The target was the 25S rRNA (uridine-N(3))-methyltransferase BMT5-like domain-containing protein from Rosaceae.

Target sequence: MGEKTIMHYSSSQKILLVGEGNFSFAACLAKEFGSAVKMVATSFDSKESLMQKYSNVMSTLNELKGKGCTVLHDVDVHTISQHPRLTNRRFDRIVFNFPHAGFILMEHNKIQIKLHQDLVKGYFTSAREMLTESGEVHVTHKTTHPFSKWNIVKLAEEVGLFLVEEAQFTRADYPGYINKKGSGRKCNRTFRVGQCSTYKFAKLPLQLNKPASELGHFSLRSFHLAENLPPYKINLLDGRQLFLSVVDPNCLWGIAN

Starting nanobody, numbered sequentially along the chain: QWQLVESGGGLVQAGGSLRLSCTASGFTISNKVMGWYRQTAGNEREWVAFISPGGLEYYADSVEGRFTISRDNAKNTVYLQMNSLKPEDTAVYYCAAFTPPGGFFPGDIYWGQGTPVTVSS

Predicted complex (target, then binder):
Amino acid sequence: MGEKTIMHYSSSQKILLVGEGNFSFAACLAKEFGSAVKMVATSFDSKESLMQKYSNVMSTLNELKGKGCTVLHDVDVHTISQHPRLTNRRFDRIVFNFPHAGFILMEHNKIQIKLHQDLVKGYFTSAREMLTESGEVHVTHKTTHPFSKWNIVKLAEEVGLFLVEEAQFTRADYPGYINKKGSGRKCNRTFRVGQCSTYKFAKLPLQLNKPASELGHFSLRSFHLAENLPPYKINLLDGRQLFLSVVDPNCLWGIAN
Amino acid sequence: QWQLVESGGGLVQAGGSLRLSCTASGFTISNKVMGWYRQTAGNEREWVAFISPGGLEYYADSVEGRFTISRDNAKNTVYLQMNSLKPEDTAVYYCAAFTPPGGFFPGDIYWGQGTPVTVSS
């Protein structure tokens, strides 16, 4: 019965994984937990496409299913909340590592960045609908140019998700998260990409449905003590902090009162 | 296995209209950025229009206002409505599908065979 943890994730959490490639991240979590009964792992690819791309993927998928993981294929982030297998399910952690719309134009191109932003905003929109009240939506993303221009924190705020934490990502913290396309190949860009962070987002507590003791107080100004954090901060009574880029004083999203 | 098939090209007079279609088989387009490119002899392919899975449309400056990209996910088909055609629009038009990356691997790019469009004076 012991709870198992790895980094930000625990075996007691209901976890939805979005945009899996060879499912090595899902397999890493499932191995650490010893069971994956609370996990759903999804990919954009069909099962047939995965088998063509990754020679070892069937073994990984069978291991995941043997540990109780639900595996879904052909999943679109814009419609995942309406997926027949997921419509009544809520998750404590929803995770999308390294979202990317595809290599259509060069990464610095403004249209390419807008295509990435559409994917990420679609992910946030759907994930927010599938999140438990105290759950978190995670995105692991490169923090260097031009990836810093995706403005993912602002995209989250546009759909009512707010930054809880930006934690440094290190691949070595996830044993077996090694992206091989086929037997005997390694993806060196995975290990050498420069700075990456896991961004954690949460909904604001619902004032109408929560005890007053779970509501925090609101600061209209952040202290400029941390670079690149949004300027406004909400201190929740449970000790969490949420960071916001803008507070509309005429907006009644549950805190200004 | 994977296939993109364009249709609707042909000869049209300047000022006229054509509608190109591109139907995918062997995969679904719903979670993919879809695009149209064109190529004239001796030149590199140039992008014309993209449509995101979320339905956002992007156009090259040379065609904005005249061309409209759309998708029908139920028919697994993307369209390019081309109005007010000019002789400069003469090219072979290619449909493209962009598979999102999984994990750290780049996604695939799938090309159609092309459909020729000729706009006469």

All structures and effects described here came from computation, not from experiment.

Round 1 put isoleucine in place of Asn31 in the binder's CDR1. The asparagine hydrogen-bonded to the backbone of target Phe44 and rested against Asp76. In summary, the swap was a large predicted setback. The variant could not be placed reliably on the target, perhaps because isoleucine lacked the amide needed for that bond.

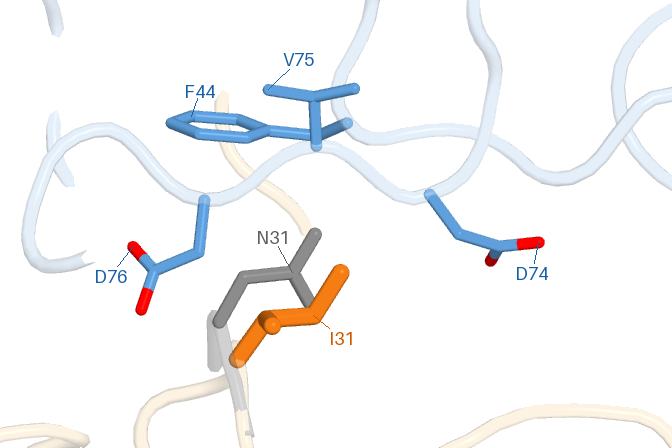
Isoleucine (orange) in place of binder Asn31 (gray), with target Phe44, Val75 and Asp76 in blue. Here and below, any dashes link polar atoms that lie close in one sampled model; the description keeps to bonds found in a majority of the models.

Round 2 tried alanine in place of Gly54 in CDR2, whose backbone hydrogen-bonded to target Asp118. Per the model, binding moved downward relative to the parent, the best design so far. No trustworthy pose emerged; the loop may have needed glycine's small size or backbone freedom.

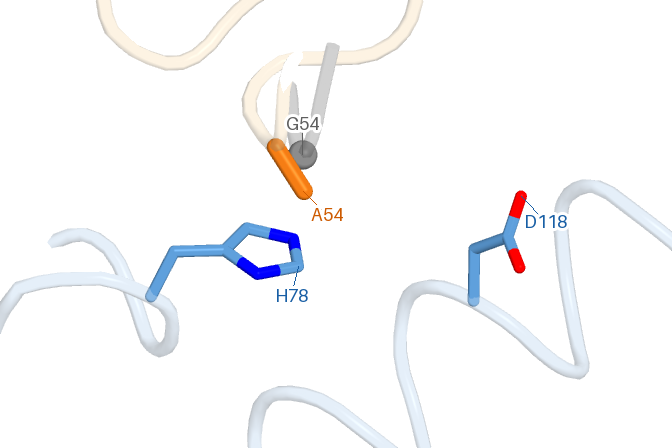
Alanine in place of binder Gly54, with target His78 and Asp118.

Round 3 put leucine in place of Tyr58 in CDR2, which lay against the target's helical residues Ile111, Lys114 and Leu115. The variant was predicted to gain a great deal of affinity and became the parent. Leucine kept the same partners, while binder Phe50 gained contact with target Ile111 and Leu115, and binder Leu56 with target Lys114. Binder Gly54 lost its hydrogen bond. A wholly nonpolar side chain probably suited this greasy helix face better.

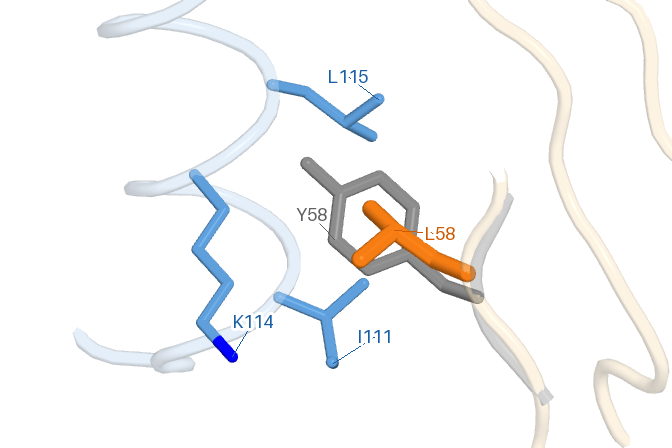
Leucine in place of binder Tyr58, with target Ile111, Lys114 and Leu115.

Round 4 tested glycine in place of Phe104 in CDR3, whose ring sat against target Phe98, Tyr177 and Asn179. The computed verdict was a large setback. Glycine only grazed target Phe98 and Asn179, suggesting that removing the ring left an important space unfilled.

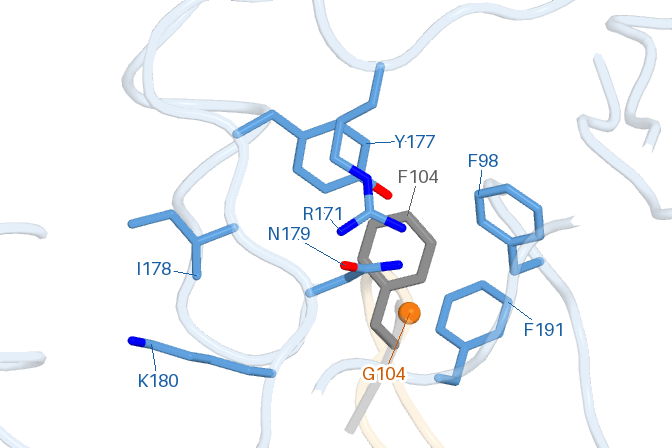
Glycine in place of binder Phe104, with target Phe98, Tyr177 and Asn179.

Round 5 put tyrosine in place of Pro53 in CDR2, which lightly brushed target Asp76 and His78. Modelled binding fell far below the parent's. Tyrosine leaned on target His78 and Leu119, so the loss came despite added contact. Proline may have mattered for holding the loop's shape.

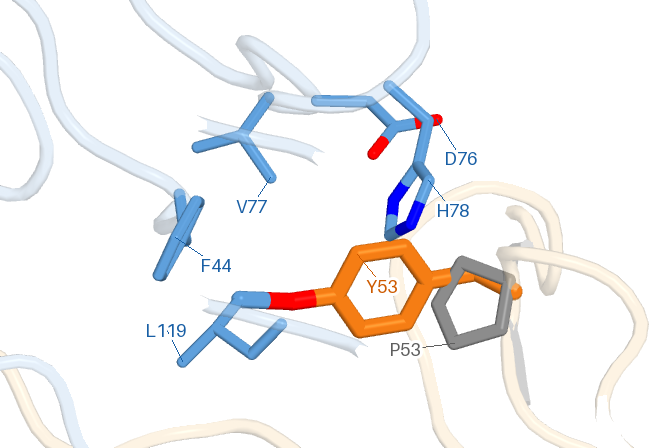
Tyrosine in place of binder Pro53, with target Asp76, His78 and Leu119.

Round 6 tried leucine in place of Pro100 in CDR3, which rested on target Phe44. The variant was expected to lose affinity. Leucine kept that contact and also reached target Ala101 and Leu119, but the extra reach probably did not repay the loss of proline's rigidity.

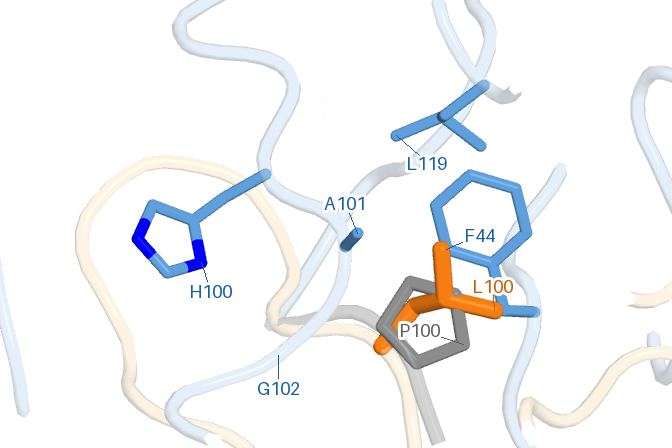
Leucine in place of binder Pro100, with target Phe44, Ala101 and Leu119.

Round 7 put histidine in place of Phe105 in CDR3, which lay against target Tyr54. The swap amounted to a predicted setback. Histidine touched target Gly21, Asn22, Tyr54, Asn179 and Lys180 and hydrogen-bonded to Asn22. Burying a more polar ring may have cost more than that bond returned.

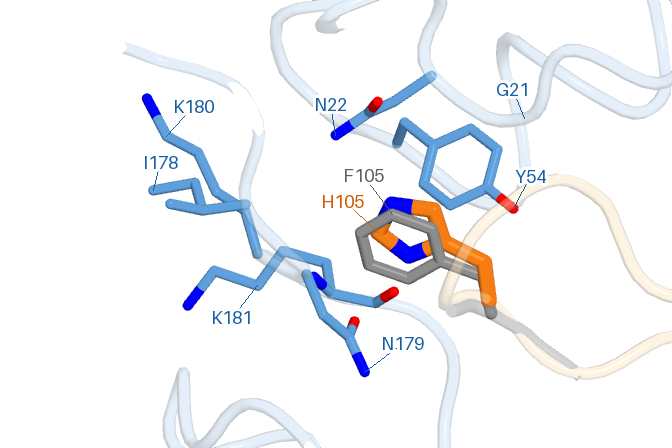
Histidine in place of binder Phe105, with target Gly21, Asn22, Tyr54, Asn179 and Lys180.

Round 8 tested leucine in place of Met34, a CDR1 residue with no consistent target contact. Per the model, binding moved upward, and the swap joined Leu58 in the parent. Leucine made no consistent contact either, so the interface did not explain the gain. A change in the nanobody's internal packing was one possibility.

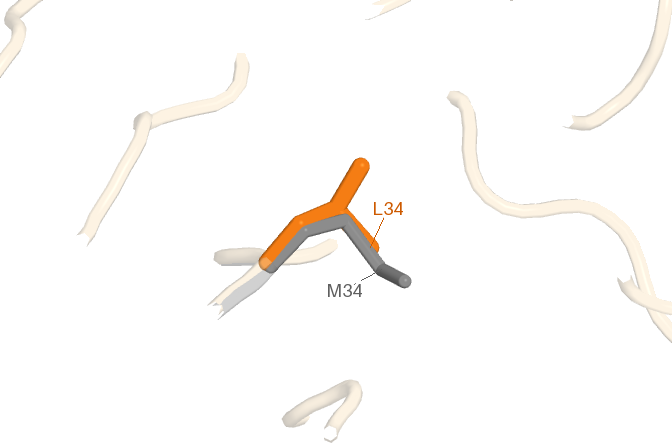
Leucine in place of binder Met34, with no target residue near enough to be drawn.

Round 9 put serine in place of binder Phe105, which in this parent touched target Asn22, Tyr54 and Lys180. The variant was predicted to lose affinity. Serine kept only Tyr54, to which it hydrogen-bonded, and binder Trp47 lost contact with target Leu105. As with histidine, a polar bond seemed a poor substitute for a hydrophobic ring.

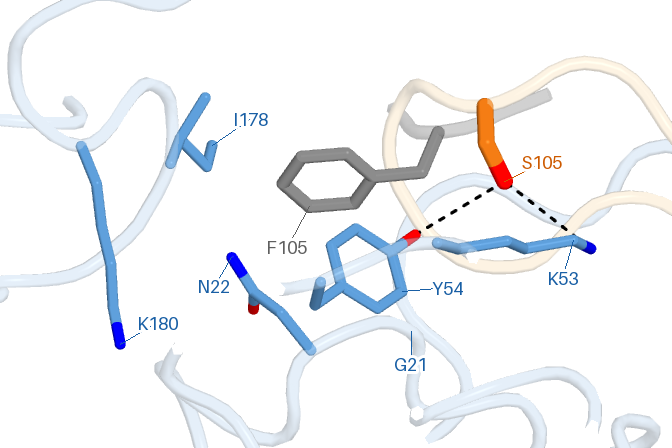
Serine in place of binder Phe105, with target Asn22, Tyr54 and Lys180.

Round 10 tried tyrosine in place of Leu56 in CDR2, which lay across target Lys114 and Asp118. In summary, the model gave a large setback. Tyrosine retained only Lys114, and binder Trp47 again parted from target Leu105. The longer, flat side chain probably fitted this stretch of helix less well.

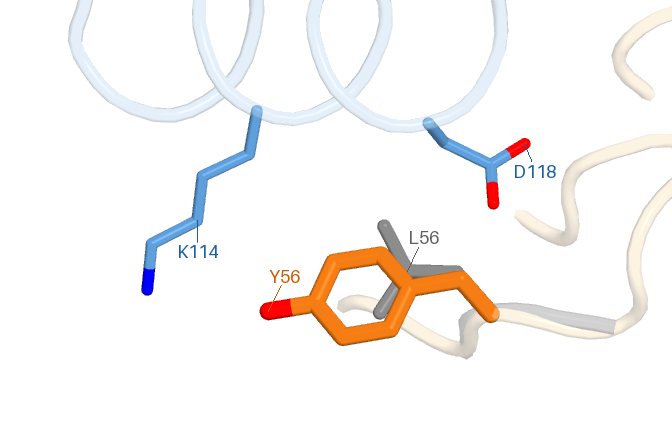
Tyrosine in place of binder Leu56, with target Lys114 and Asp118.

Round 11 put arginine in place of Ser52 in CDR2, a hydrogen-bond partner of target Asp118. Computed binding dropped steeply relative to the parent, and no dependable pose was found. Although arginine could in principle pair with aspartate, it was likely too long for a site that serine already spanned.

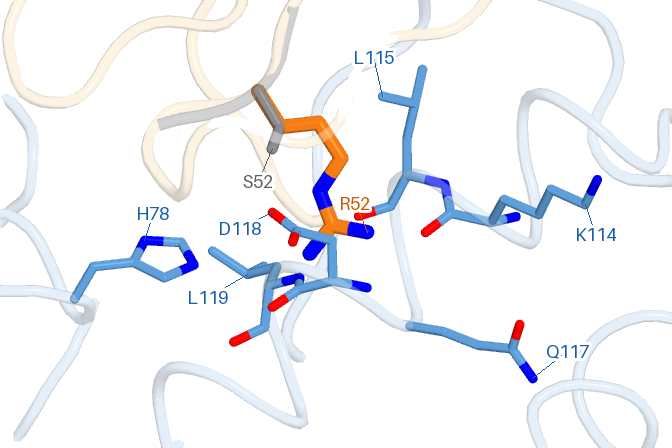
Arginine in place of binder Ser52, laid onto the parent's pose, with target His78, Leu115 and Asp118.

Round 12 tested histidine in place of Gly102 in CDR3, which skimmed target Gly19, Glu20 and Gly21. The variant was expected to lose much of its affinity. Histidine pressed against target Glu20, Gly21 and Asp45 and hydrogen-bonded to Asp45. However, binder Thr99 lost contact with target Phe44, and binder Asp108 lost its bond to target Ser49. Making room for the ring may have disturbed the rest of CDR3.

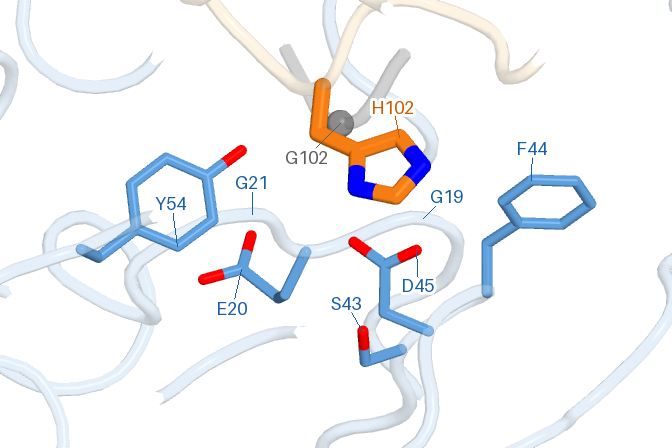
Histidine in place of binder Gly102, with target Gly19, Glu20, Gly21 and Asp45.

Round 13 put lysine in place of Gly107 in CDR3, which made only glancing contact with target Lys53. The predicted result was a large setback. The new lysine reached target Phe103, but the binder shifted, and its Trp47, Thr99 and Phe104 lost target Leu105, Phe44 and Tyr177, respectively. Added bulk, reduced backbone freedom or repulsion from Lys53 could each have contributed.

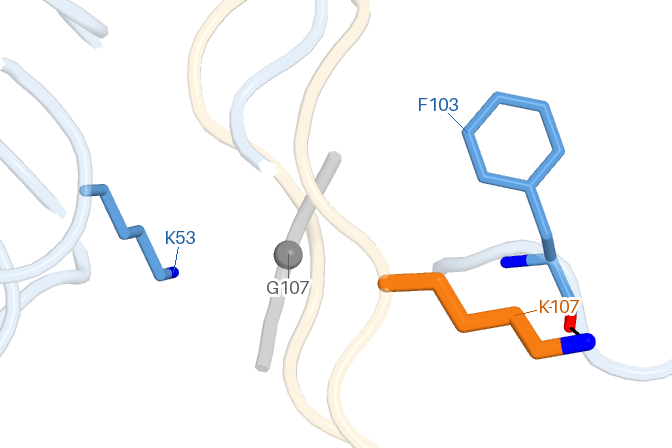
Lysine in place of binder Gly107, with target Lys53 and Phe103.

Round 14 tried aspartate in place of Pro106 in CDR3, whose backbone hydrogen-bonded to target Lys53. Per the model, binding moved downward. Despite its opposite charge, aspartate scarcely met that lysine. The pose changed, and binder Trp47, Thr99 and Pro101 lost contacts, suggesting that Pro106 had helped to position the loop.

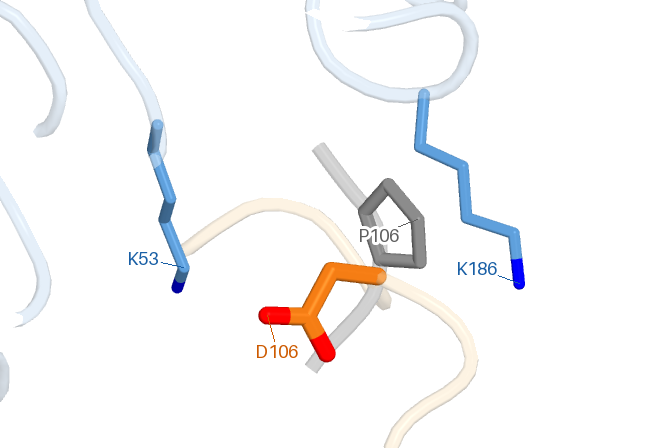
Aspartate in place of binder Pro106, with the parent laid onto the new pose beside target Lys53 and Lys186.

Round 15 put tyrosine in place of Asp108 in CDR3. The aspartate formed a salt bridge with target Lys53 and a hydrogen bond with Ser49, while sitting near the target's like-charged Asp45. The variant was predicted to lose affinity. Tyrosine merely rested on Lys53, so the lost polar bonds apparently outweighed any relief from repulsion.

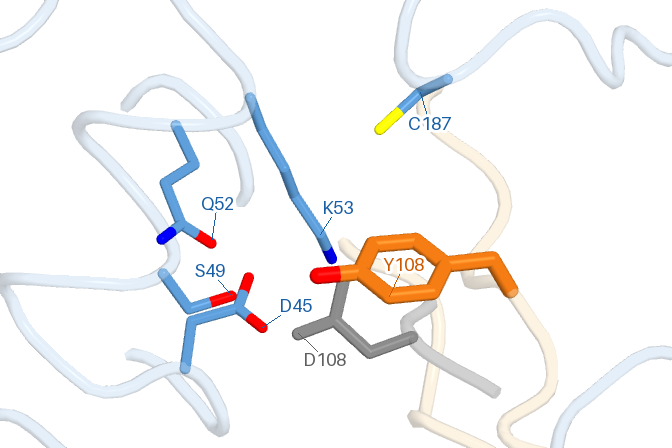
Tyrosine in place of binder Asp108, with target Asp45, Ser49 and Lys53.

Round 16 tested serine in place of Pro101 in CDR3, which sat against the target loop at His100, Gly102 and Phe103. The computed verdict was a large improvement, and the swap was carried forward with Leu34 and Leu58. Serine made a backbone-to-backbone hydrogen bond with target His100, and binder Gly102 made another with target Gly19. Binder Phe98 and Pro100 gained target Phe103 and Leu119, respectively, though binder Phe104 lost Tyr177. Unlike proline, serine offered a backbone NH and more freedom, which probably let CDR3 settle against the target's main chain.

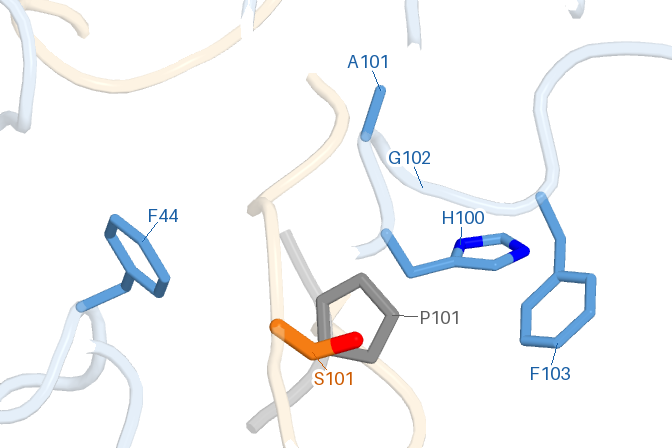
Serine in place of binder Pro101, with target His100, Gly102 and Phe103.

Round 17 put phenylalanine in place of binder Leu58, which touched target Ile111, Lys114 and Leu115. Modelled binding moved neither up nor down to any real degree, and the parent kept leucine. Phenylalanine held the same partners. Binder Gly54 regained its bond to target Asp118, while binder Phe50 lost target Ile111 and Leu115, so gains and losses may have cancelled. Since a ring was tolerated, tyrosine's drawback may have been its hydroxyl, although the two were compared with leucine in different parents.

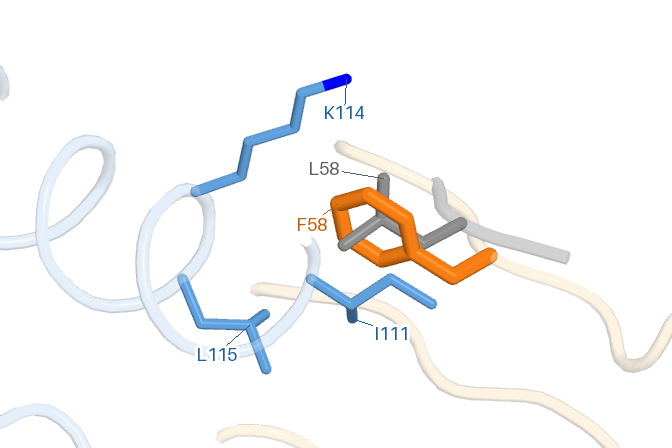
Phenylalanine in place of binder Leu58, with target Ile111, Lys114 and Leu115.

The best design overall carried leucine in place of Met34, leucine in place of Tyr58 and serine in place of Pro101. It was predicted to bind far better than the start, with a confidently modelled interface.

Its sequence: QWQLVESGGGLVQAGGSLRLSCTASGFTISNKVLGWYRQTAGNEREWVAFISPGGLELYADSVEGRFTISRDNAKNTVYLQMNSLKPEDTAVYYCAAFTPSGGFFPGDIYWGQGTPVTVSS

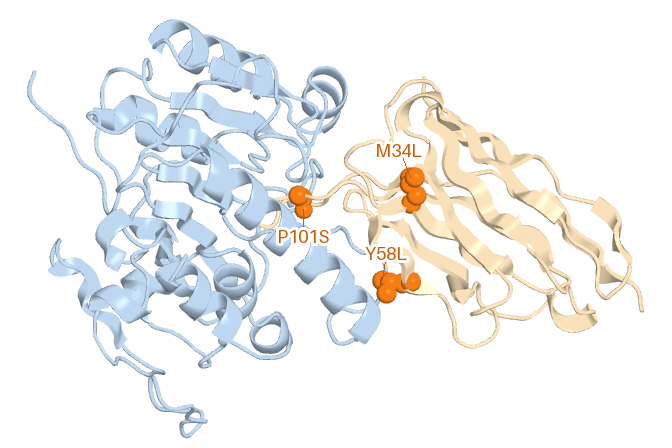
The whole final complex, with the target pale blue, the binder pale orange and the side chains that differ from the start as orange spheres.

Taken together, the predictions favored a hydrophobic face against target Ile104, Leu105, Ile111 and Leu115, supplied by binder Val33, Trp47, Phe50 and either leucine or phenylalanine at 58. Leucine was also preferred to tyrosine at binder position 56 and, away from the interface, to methionine at 34. Short polar side chains served as anchors: binder Asn31 for the backbone of target Phe44, Ser52 for target Asp118, and Asp108 for target Ser49 and Lys53.

In CDR3, the predictions favored small residues at 101 to 103, whose backbone bonded to the target's, followed by phenylalanines at 104 and 105 against target Phe98 and Tyr54. They favored keeping the binder's glycines at 54, 102 and 107 and its prolines at 53, 100 and 106, but not the proline at 101. They disfavored enlarging those glycines or Ser52, trading the CDR3 rings for small or polar residues, and adding a charge merely because an opposite one lay nearby.